The starting design is a nanobody that sits against the strands of a DUF2218 domain-containing protein from Roseicella. Every structure and outcome here comes from computer prediction, and none has been confirmed by experiment.

Target sequence: MPAPQSQGAQDQGAPNQEASAEARVPTAMAGRYLTQLCKHFGHRVPTGIEDGRGWIAFQGGGCTLETDGDSLVMRIAAEDAASLARLEEVAASHLQRFAFRETLQIAWQPVG

Starting binder: QVQLVESGGGSAQPGGSLRLSCAVSGSSLLILRAGWFRQAPGKQRELVARISSDDGDKNYADSVKGRFTISRDNGWNTVYLQSNSLKPEDSAVYYCNVLGLDRSEFRIEKYWGQGTQVTVSS

In silico complex, binder last:
Amino acid sequence: MPAPQSQGAQDQGAPNQEASAEARVPTAMAGRYLTQLCKHFGHRVPTGIEDGRGWIAFQGGGCTLETDGDSLVMRIAAEDAASLARLEEVAASHLQRFAFRETLQIAWQPVG
Amino acid sequence: QVQLVESGGGSAQPGGSLRLSCAVSGSSLLILRAGWFRQAPGKQRELVARISSDDGDKNYADSVKGRFTISRDNGWNTVYLQSNSLKPEDSAVYYCNVLGLDRSEFRIEKYWGQGTQVTVSS
């Protein structure tokens, strides 16, 4: 099996398409949910919010959160496909719980 | 540009120790987590140890608990793996991994080093 580390080292922030995904969630409450997610997970893992943009450093990967007009954009970069799937579920399920007054459409797309 | 360079690998006797280092350069990156992984011939790459940015929380694979210690310096310039009580089954190429936020593009990125060989005689 070829050894990907010889020339496969990632630089310049190029995405790992095998283990990255994005969900663009329409909601007028995008900023509120961004803050709630970062504060909630900040009790367990490192998080931060800068200039209205958030990040969460999950075990096995990380998530950024941004607002784009009337949408919350969540992007996950994970160590492998299994971690990606788990983190997608963790992020989506928590977002759904915070959004108790509306029904959100959360669909993950591979980043590429 | 971010680069990770591992060092400190080599040969050891059973029961011996090696201290692996991962030099992290390209300081535009906010490091969120670092880890060490290893891969022996014919096996899948496996997690060895992970350290997160807050308070130095650390996680270890069961196979190395009590023998290996992950650490880092205050500026995240170097991430270490102190590998004690080495066994032949610890023989592998060890890779440093960093999860960081690139603030200029606001993206979380993963970076890997090229690896350092650890060989423990049988």

Residues are numbered sequentially along each chain, without an antibody numbering scheme. The binder's CDR3 loop lies across the strands: L101 touches target W55, F106 covers target R53, G54, T64 and E66, and I108 rests on target G62, C63, T64 and A77. Beside them, binder L99 meets target G61, while K110 hydrogen bonds to the backbone of target A78 and E79.

From CDR1, binder L30 and L32 also lean on target W55. In CDR2, binder D54 touches target P46 and N59 hydrogen bonds to target Q59. Salt bridges join binder R33 and R50 to target E79, and binder R103 to target E50. Each candidate is built on the incumbent, the best design so far, and compared with it.

The first candidate tries G to A at position 100, in CDR3. The predicted call is little change in binding. The binder settles a little differently, but neither residue keeps steady contact with the target, so the added methyl group seems to have nothing to engage. The starting design remains the incumbent.

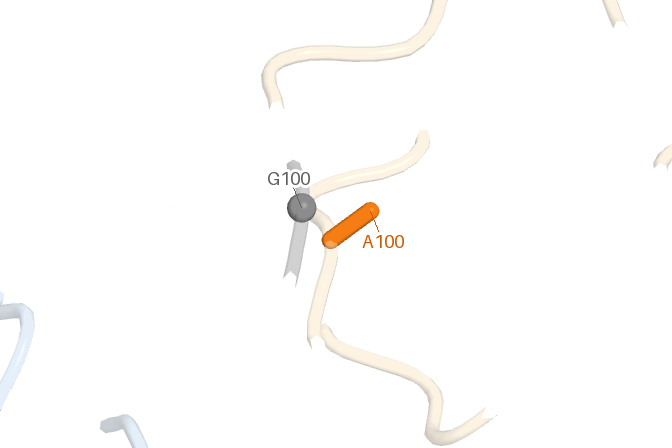
G to A at position 100, with the old side chain gray and the new one orange; target residues, blue in these close-ups, are too distant to be drawn here. These views use one predicted model apiece and draw its polar contacts as dashes; the description keeps to bonds found in a majority of the models.

What is modeled next is L to K at position 30, in CDR1, and it appears to enhance binding. Both side chains lie against target W55, but the binder moves and its R33 gains a hydrogen bond to the backbone of target F58. Lysine can lay its carbon chain along an aromatic ring while keeping its charged tip in water, which may suit this spot, though the gain could also come from the repositioning. K30 is carried forward.

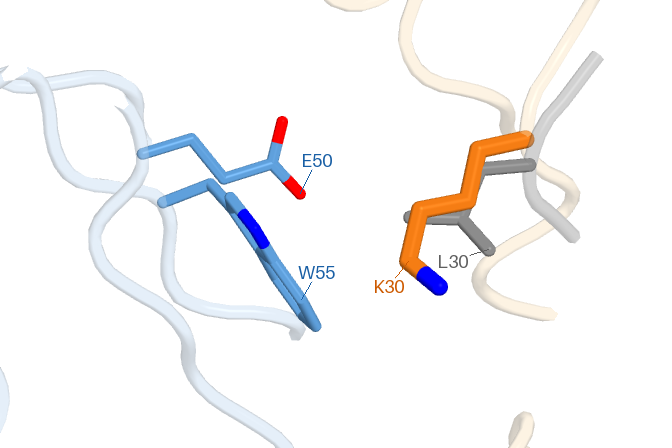
L to K at position 30, shown with target E50 and W55.

Replacing I with F at position 108, in CDR3, likely disfavors complex formation. The ring gives up target A77 and reaches target W55, I56 and A57. As the binder shifts, however, its R107 loses a salt bridge with target E66 and its contact with target R75. The broader footprint apparently does not pay for the disturbance next door, and the incumbent keeps I108.

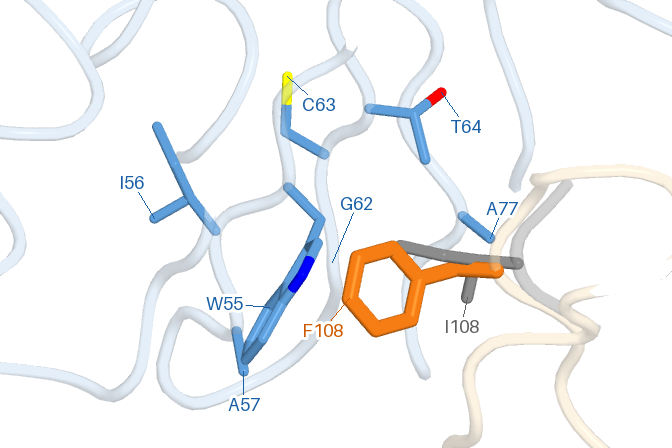
I to F at position 108, with target W55, I56, A57, G62, C63, T64 and A77.

Should D to S at position 54 be adopted, the target is expected to be held more weakly. This CDR2 residue leaves target P46 for target Q59, and the interface rearranges. Binder R103 and F106 gain contact with target W55, but L32 loses it, R33 loses its bond to target F58, and framework F37 leaves target E79. Aspartate may help hold the loop in a useful register, and it stays.

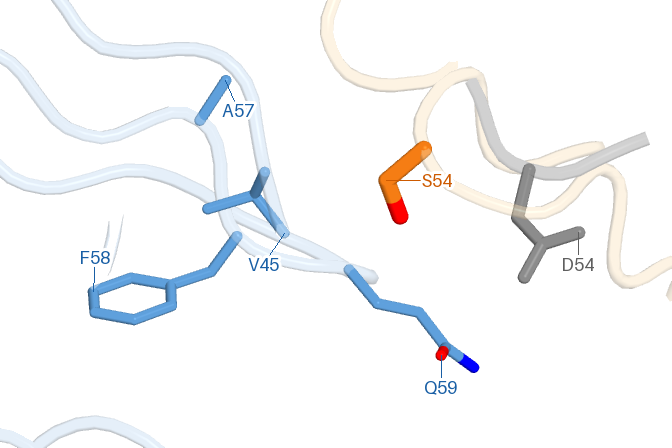
D to S at position 54, with the old binder laid onto the new pose beside target V45, A57, F58 and Q59.

For N to Q at position 59, in CDR2, the model reports essentially unaltered binding. In the incumbent, binder N59 only grazes target Q59, and the longer amide does the same. A new hydrogen bond from binder D57 to that target residue brings no evident benefit, so the replacement is dropped.

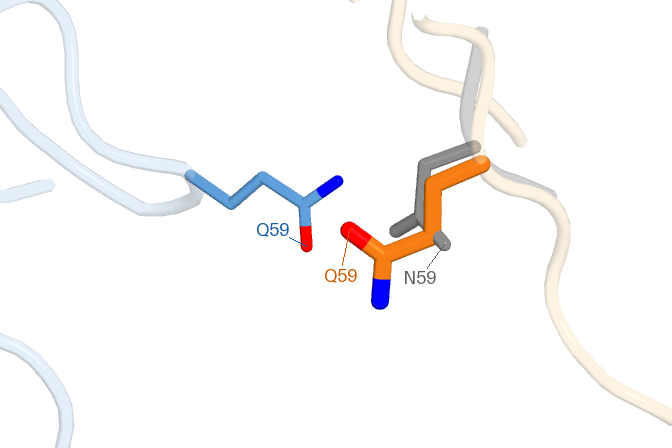
N to Q at position 59, next to target Q59.

If R to Q at position 107 is introduced into CDR3, binding is predicted to weaken. The arginine forms a salt bridge with target E66 while lying against the like-charged target R75. Glutamine gives up both and merely brushes target T64. The salt bridge seems to be worth more than any repulsion it brings, and R107 stays.

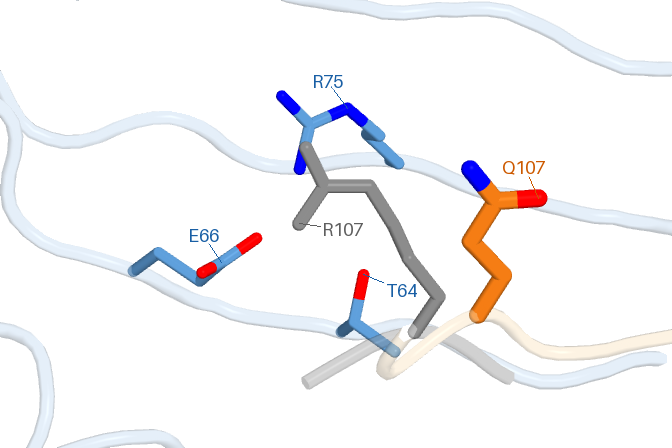
R to Q at position 107, with target T64, E66 and R75.

The next candidate tries R to A at position 33, in CDR1, and the predicted call is reduced binding. In the incumbent, this arginine hydrogen bonds to the backbone of target A57 and F58 and rests against target Q59. Alanine has neither the reach nor the donor groups to meet those backbone oxygens, which probably explains the loss. The binder shifts, and the replacement is not kept.

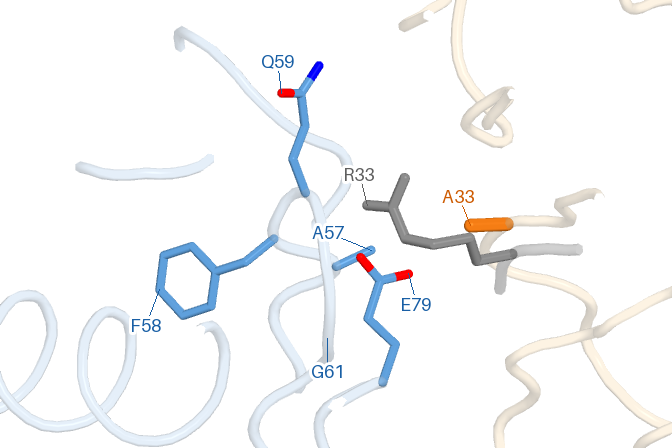
R to A at position 33, with target A57, F58, Q59, G61 and E79.

Modeled here is R to I at position 103, in CDR3, which appears to impair binding. The salt bridge with target E50 gives way to a glancing contact with target R53, and binder R107 also loses its bridge to target E66. Binder D57 gains a hydrogen bond to target Q59, apparently too little in return. A short, greasy side chain looks poorly matched to this charged area, so R103 remains.

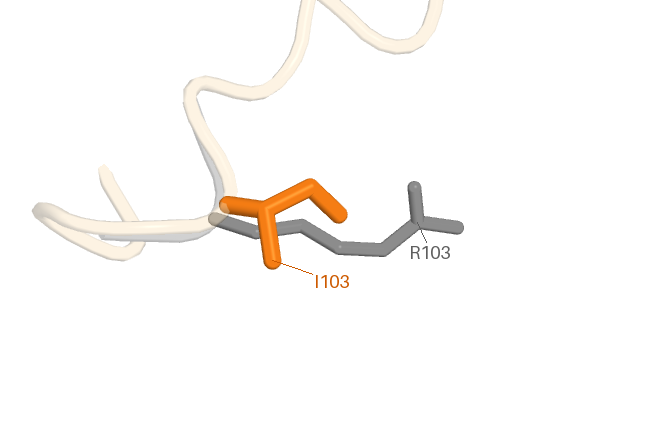
R to I at position 103, with the old binder laid onto the new pose and no target residue near enough to be drawn.

Replacing K with Y at position 30 likely works against complex formation. Tyrosine still touches target W55, but the binder moves, separating its F37 from target E79 and its R107 from target E66. Leucine, lysine and tyrosine all reach W55, so that contact alone cannot explain their ranking. Lysine's flexibility or charge may be what counts, and it is retained.

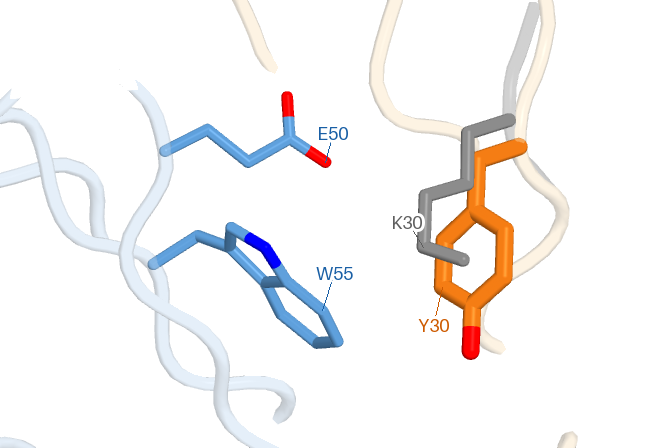
K to Y at position 30, beside target E50 and W55.

Should L to W at position 32, R to Y at position 50 and F to Q at position 106 be adopted together, the predicted hold on the target is far weaker. The model finds no reliable placement for this binder, so its contacts cannot be read. The original L32 touches target W55 and A57, R50 pairs with target E79, and F106 spans target R53, G54, T64 and E66. Crowding, lost charge and lost ring contact could each contribute, but none can be singled out. The incumbent stands.

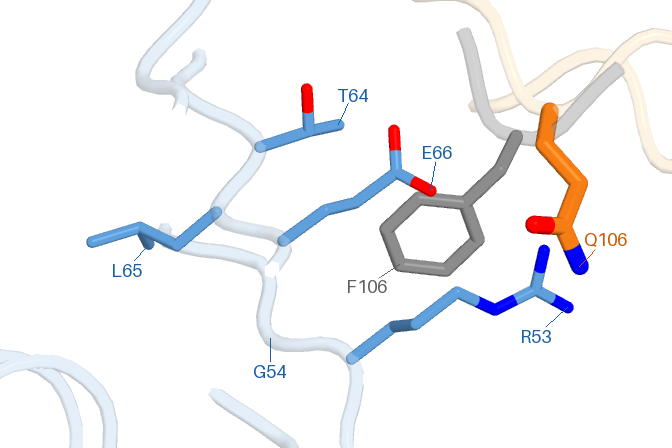
F to Q at position 106, with the candidate laid onto the earlier design's pose near target R53, G54, T64, L65 and E66.

For N to Y at position 59, L to S at position 101 and R to K at position 103, the model reports severely impaired binding. Here too, it cannot place the binder with any certainty. Serine offers little of the nonpolar surface that L101 presents to target W55, and lysine may not reproduce the bridge from R103 to target E50. Those are only possibilities, since a bulky tyrosine arrives at the same time near target Q59. All three are discarded.

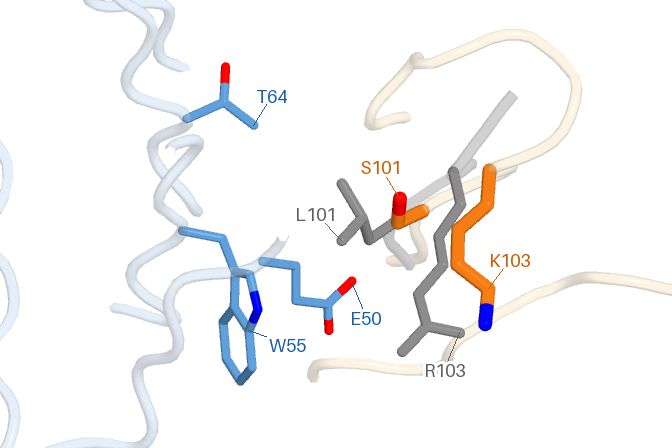
R to K at position 103 and L to S at position 101, laid onto the earlier design's pose with target E50, W55 and T64.

If L to I at position 32, L to F at position 99 and K to F at position 110 are introduced, binding is predicted to improve. Binder I32 keeps target A57 but leaves W55, while F99 extends from target G61 to G62. F110 trades a backbone hydrogen bond for contact across target E18, A77, A78 and E79. Glycine and alanine leave shallow surfaces that plausibly suit flat rings, although no single replacement can take the credit.

The binder also repositions. Its framework residues R45 and W112 reach target Q10 and E18, respectively, while F37 leaves target E79 and I108 withdraws from target C63 and A77. This candidate becomes the incumbent.

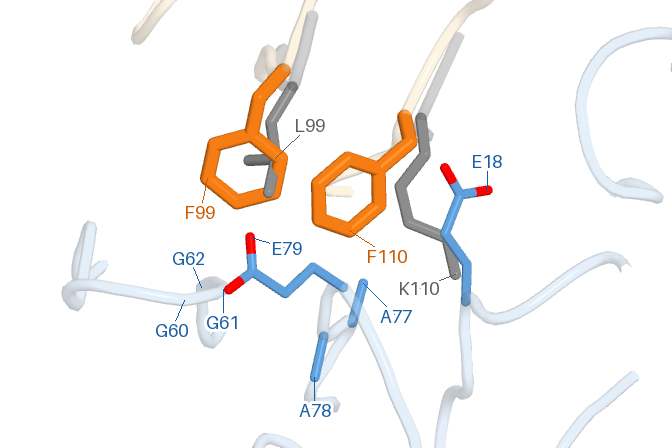
K to F at position 110 and L to F at position 99, with target E18, G60, G61, G62, A77, A78 and E79.

On this new background comes another try of I to F at position 108. The predicted call is enhanced binding. Isoleucine now touches only target G62 and T64, whereas the ring adds target W55, I56, A57 and C63. The binder adjusts, losing contacts from its R45 to target Q10 and from F99 to target G62.

The ring covers the same patch as in its earlier, unsuccessful outing, so the difference probably lies in its surroundings. This time isoleucine has less to give up, and no salt bridge is lost. F108 is carried forward.

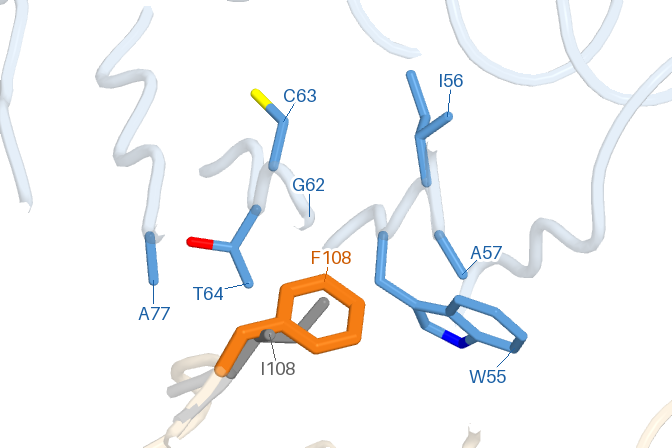
I to F at position 108 on the newer background, with target W55, I56, A57, G62, C63, T64 and A77.

What is modeled next combines R to F at position 33, D to G at position 54 and R to E at position 103, and it appears to impair binding. Binder F33 and G54 have no lasting contact, forfeiting the hydrogen bond to target F58 and the contact with target P46. Binder E103 puts a negative charge near target E50, where a salt bridge had been. Any of these could hurt, and the incumbent is unchanged.

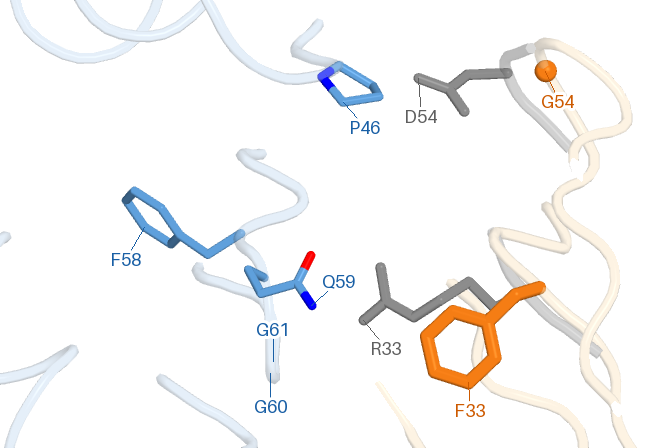
R to F at position 33 and D to G at position 54, with target P46, F58, Q59, G60 and G61.

Replacing D with N at position 54 likely leaves complex formation about as favorable as before. Although the binder moves, asparagine preserves the contact with target P46. Set beside the earlier serine result, this suggests that shape matters more here than negative charge. With no clear gain, D54 stays.

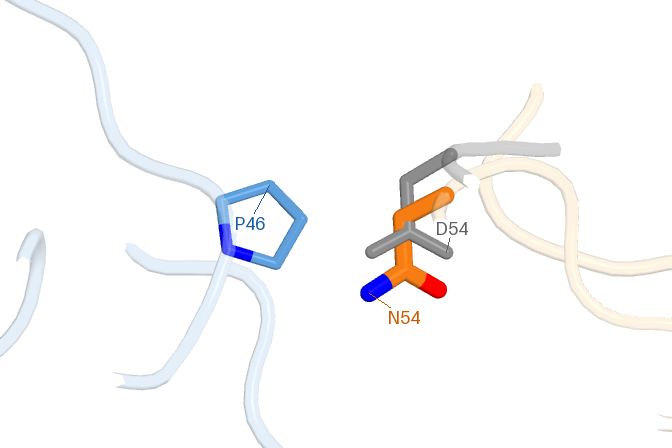
D to N at position 54, against target P46.

Should F to N at position 110 be adopted, the target is expected to be held less tightly. Asparagine keeps target E18 but loses A77, A78 and E79 as the binder shifts. This single replacement supports the idea that the ring's broad coverage is useful, and F110 is retained.

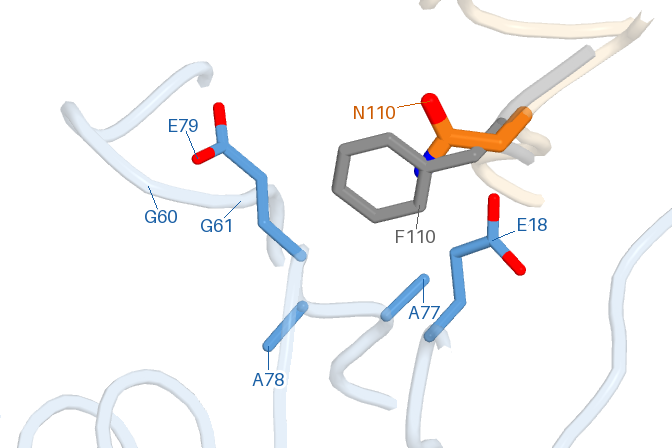
F to N at position 110, with target E18, G60, G61, A77, A78 and E79.

For D to L at position 54, F to Y at position 108 and F to Y at position 110, the model reports impaired binding. Binder L54 still touches target P46. Y108 hydrogen bonds to the backbone of target I56 but loses W55 and A57, while Y110 bonds to the backbone of target G60 and E79 but loses A77. The new bonds may not repay the cost of taking hydroxyl groups out of water, though the leucine could also be responsible. The incumbent holds.

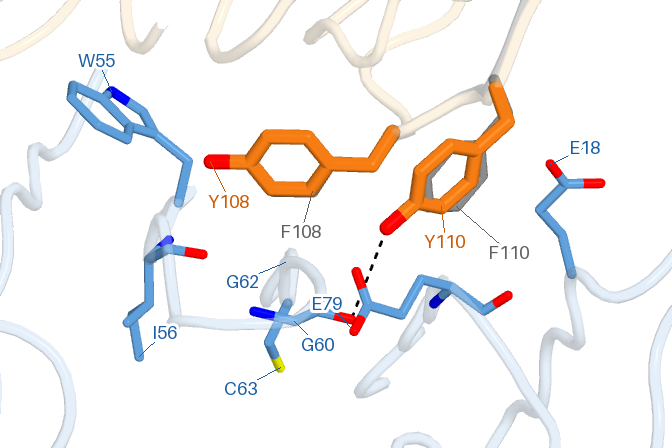
F to Y at positions 108 and 110, with target E18, W55, I56, G60, G62, C63 and E79.

If R to D at position 33, R to K at position 103 and F to S at position 110 are introduced, binding is predicted to weaken sharply. Binder D33 loses the bond to target F58, and K103 fails to hold target E50 despite its positive charge. S110 offers only a hydrogen bond to target E18 in place of the ring's coverage. Several likely anchors go at once, and the candidate is set aside.

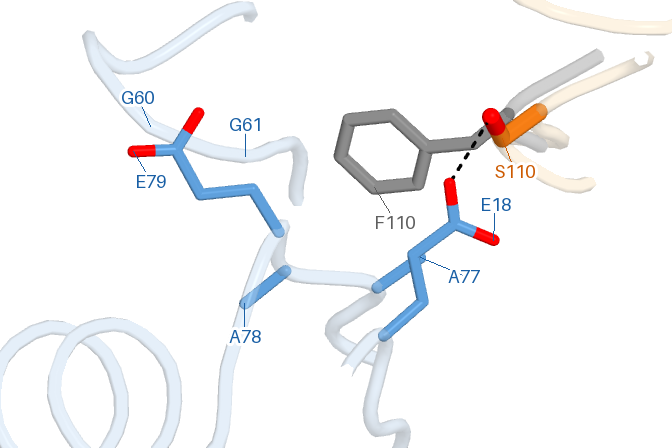
F to S at position 110, with target E18, G60, G61, A77, A78 and E79.

The best design overall carries K30, I32, F99, F108 and F110. Its predicted binding is far better than that of the starting design, and the model is confident about its interface.

Final binder: QVQLVESGGGSAQPGGSLRLSCAVSGSSLKIIRAGWFRQAPGKQRELVARISSDDGDKNYADSVKGRFTISRDNGWNTVYLQSNSLKPEDSAVYYCNVFGLDRSEFRFEFYWGQGTQVTVSS

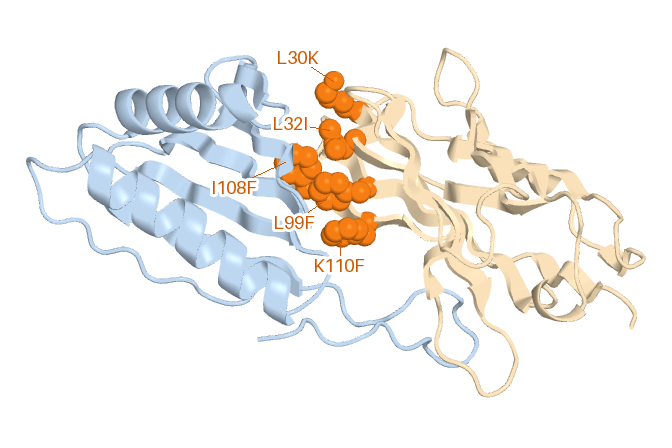
The whole final complex, with the target pale blue, the binder pale orange and the side chains that differ from the start as orange spheres.

For this target, the predictions favor a CDR3 that spreads phenylalanine rings over the strands and neighboring loops. Binder F108 covers target W55 to A57 and G62 to T64, though it helps only once positions 32, 99 and 110 have changed. F110 covers target E18 and A77 to E79. Binder F106, L101, F99 and I32 extend the nonpolar contact, and framework R45 and W112 meet target P15, but their individual contributions are untested.

Around those rings, the predictions favor arginine at binder position 33 for the backbone of target F58, and at 103 for target E50. Arginine is also preferred to glutamine at 107, although its salt bridge is absent from the final interface. Lysine does best at position 30, beside target W55, and aspartate or asparagine suits position 54, against target P46.

The predictions argue against removing those arginines, placing tyrosine at 30 or serine at 54, and shrinking position 110 to a small polar residue. Extra hydrogen bonds are no guarantee of a better score from the model when ring contact is lost along the way.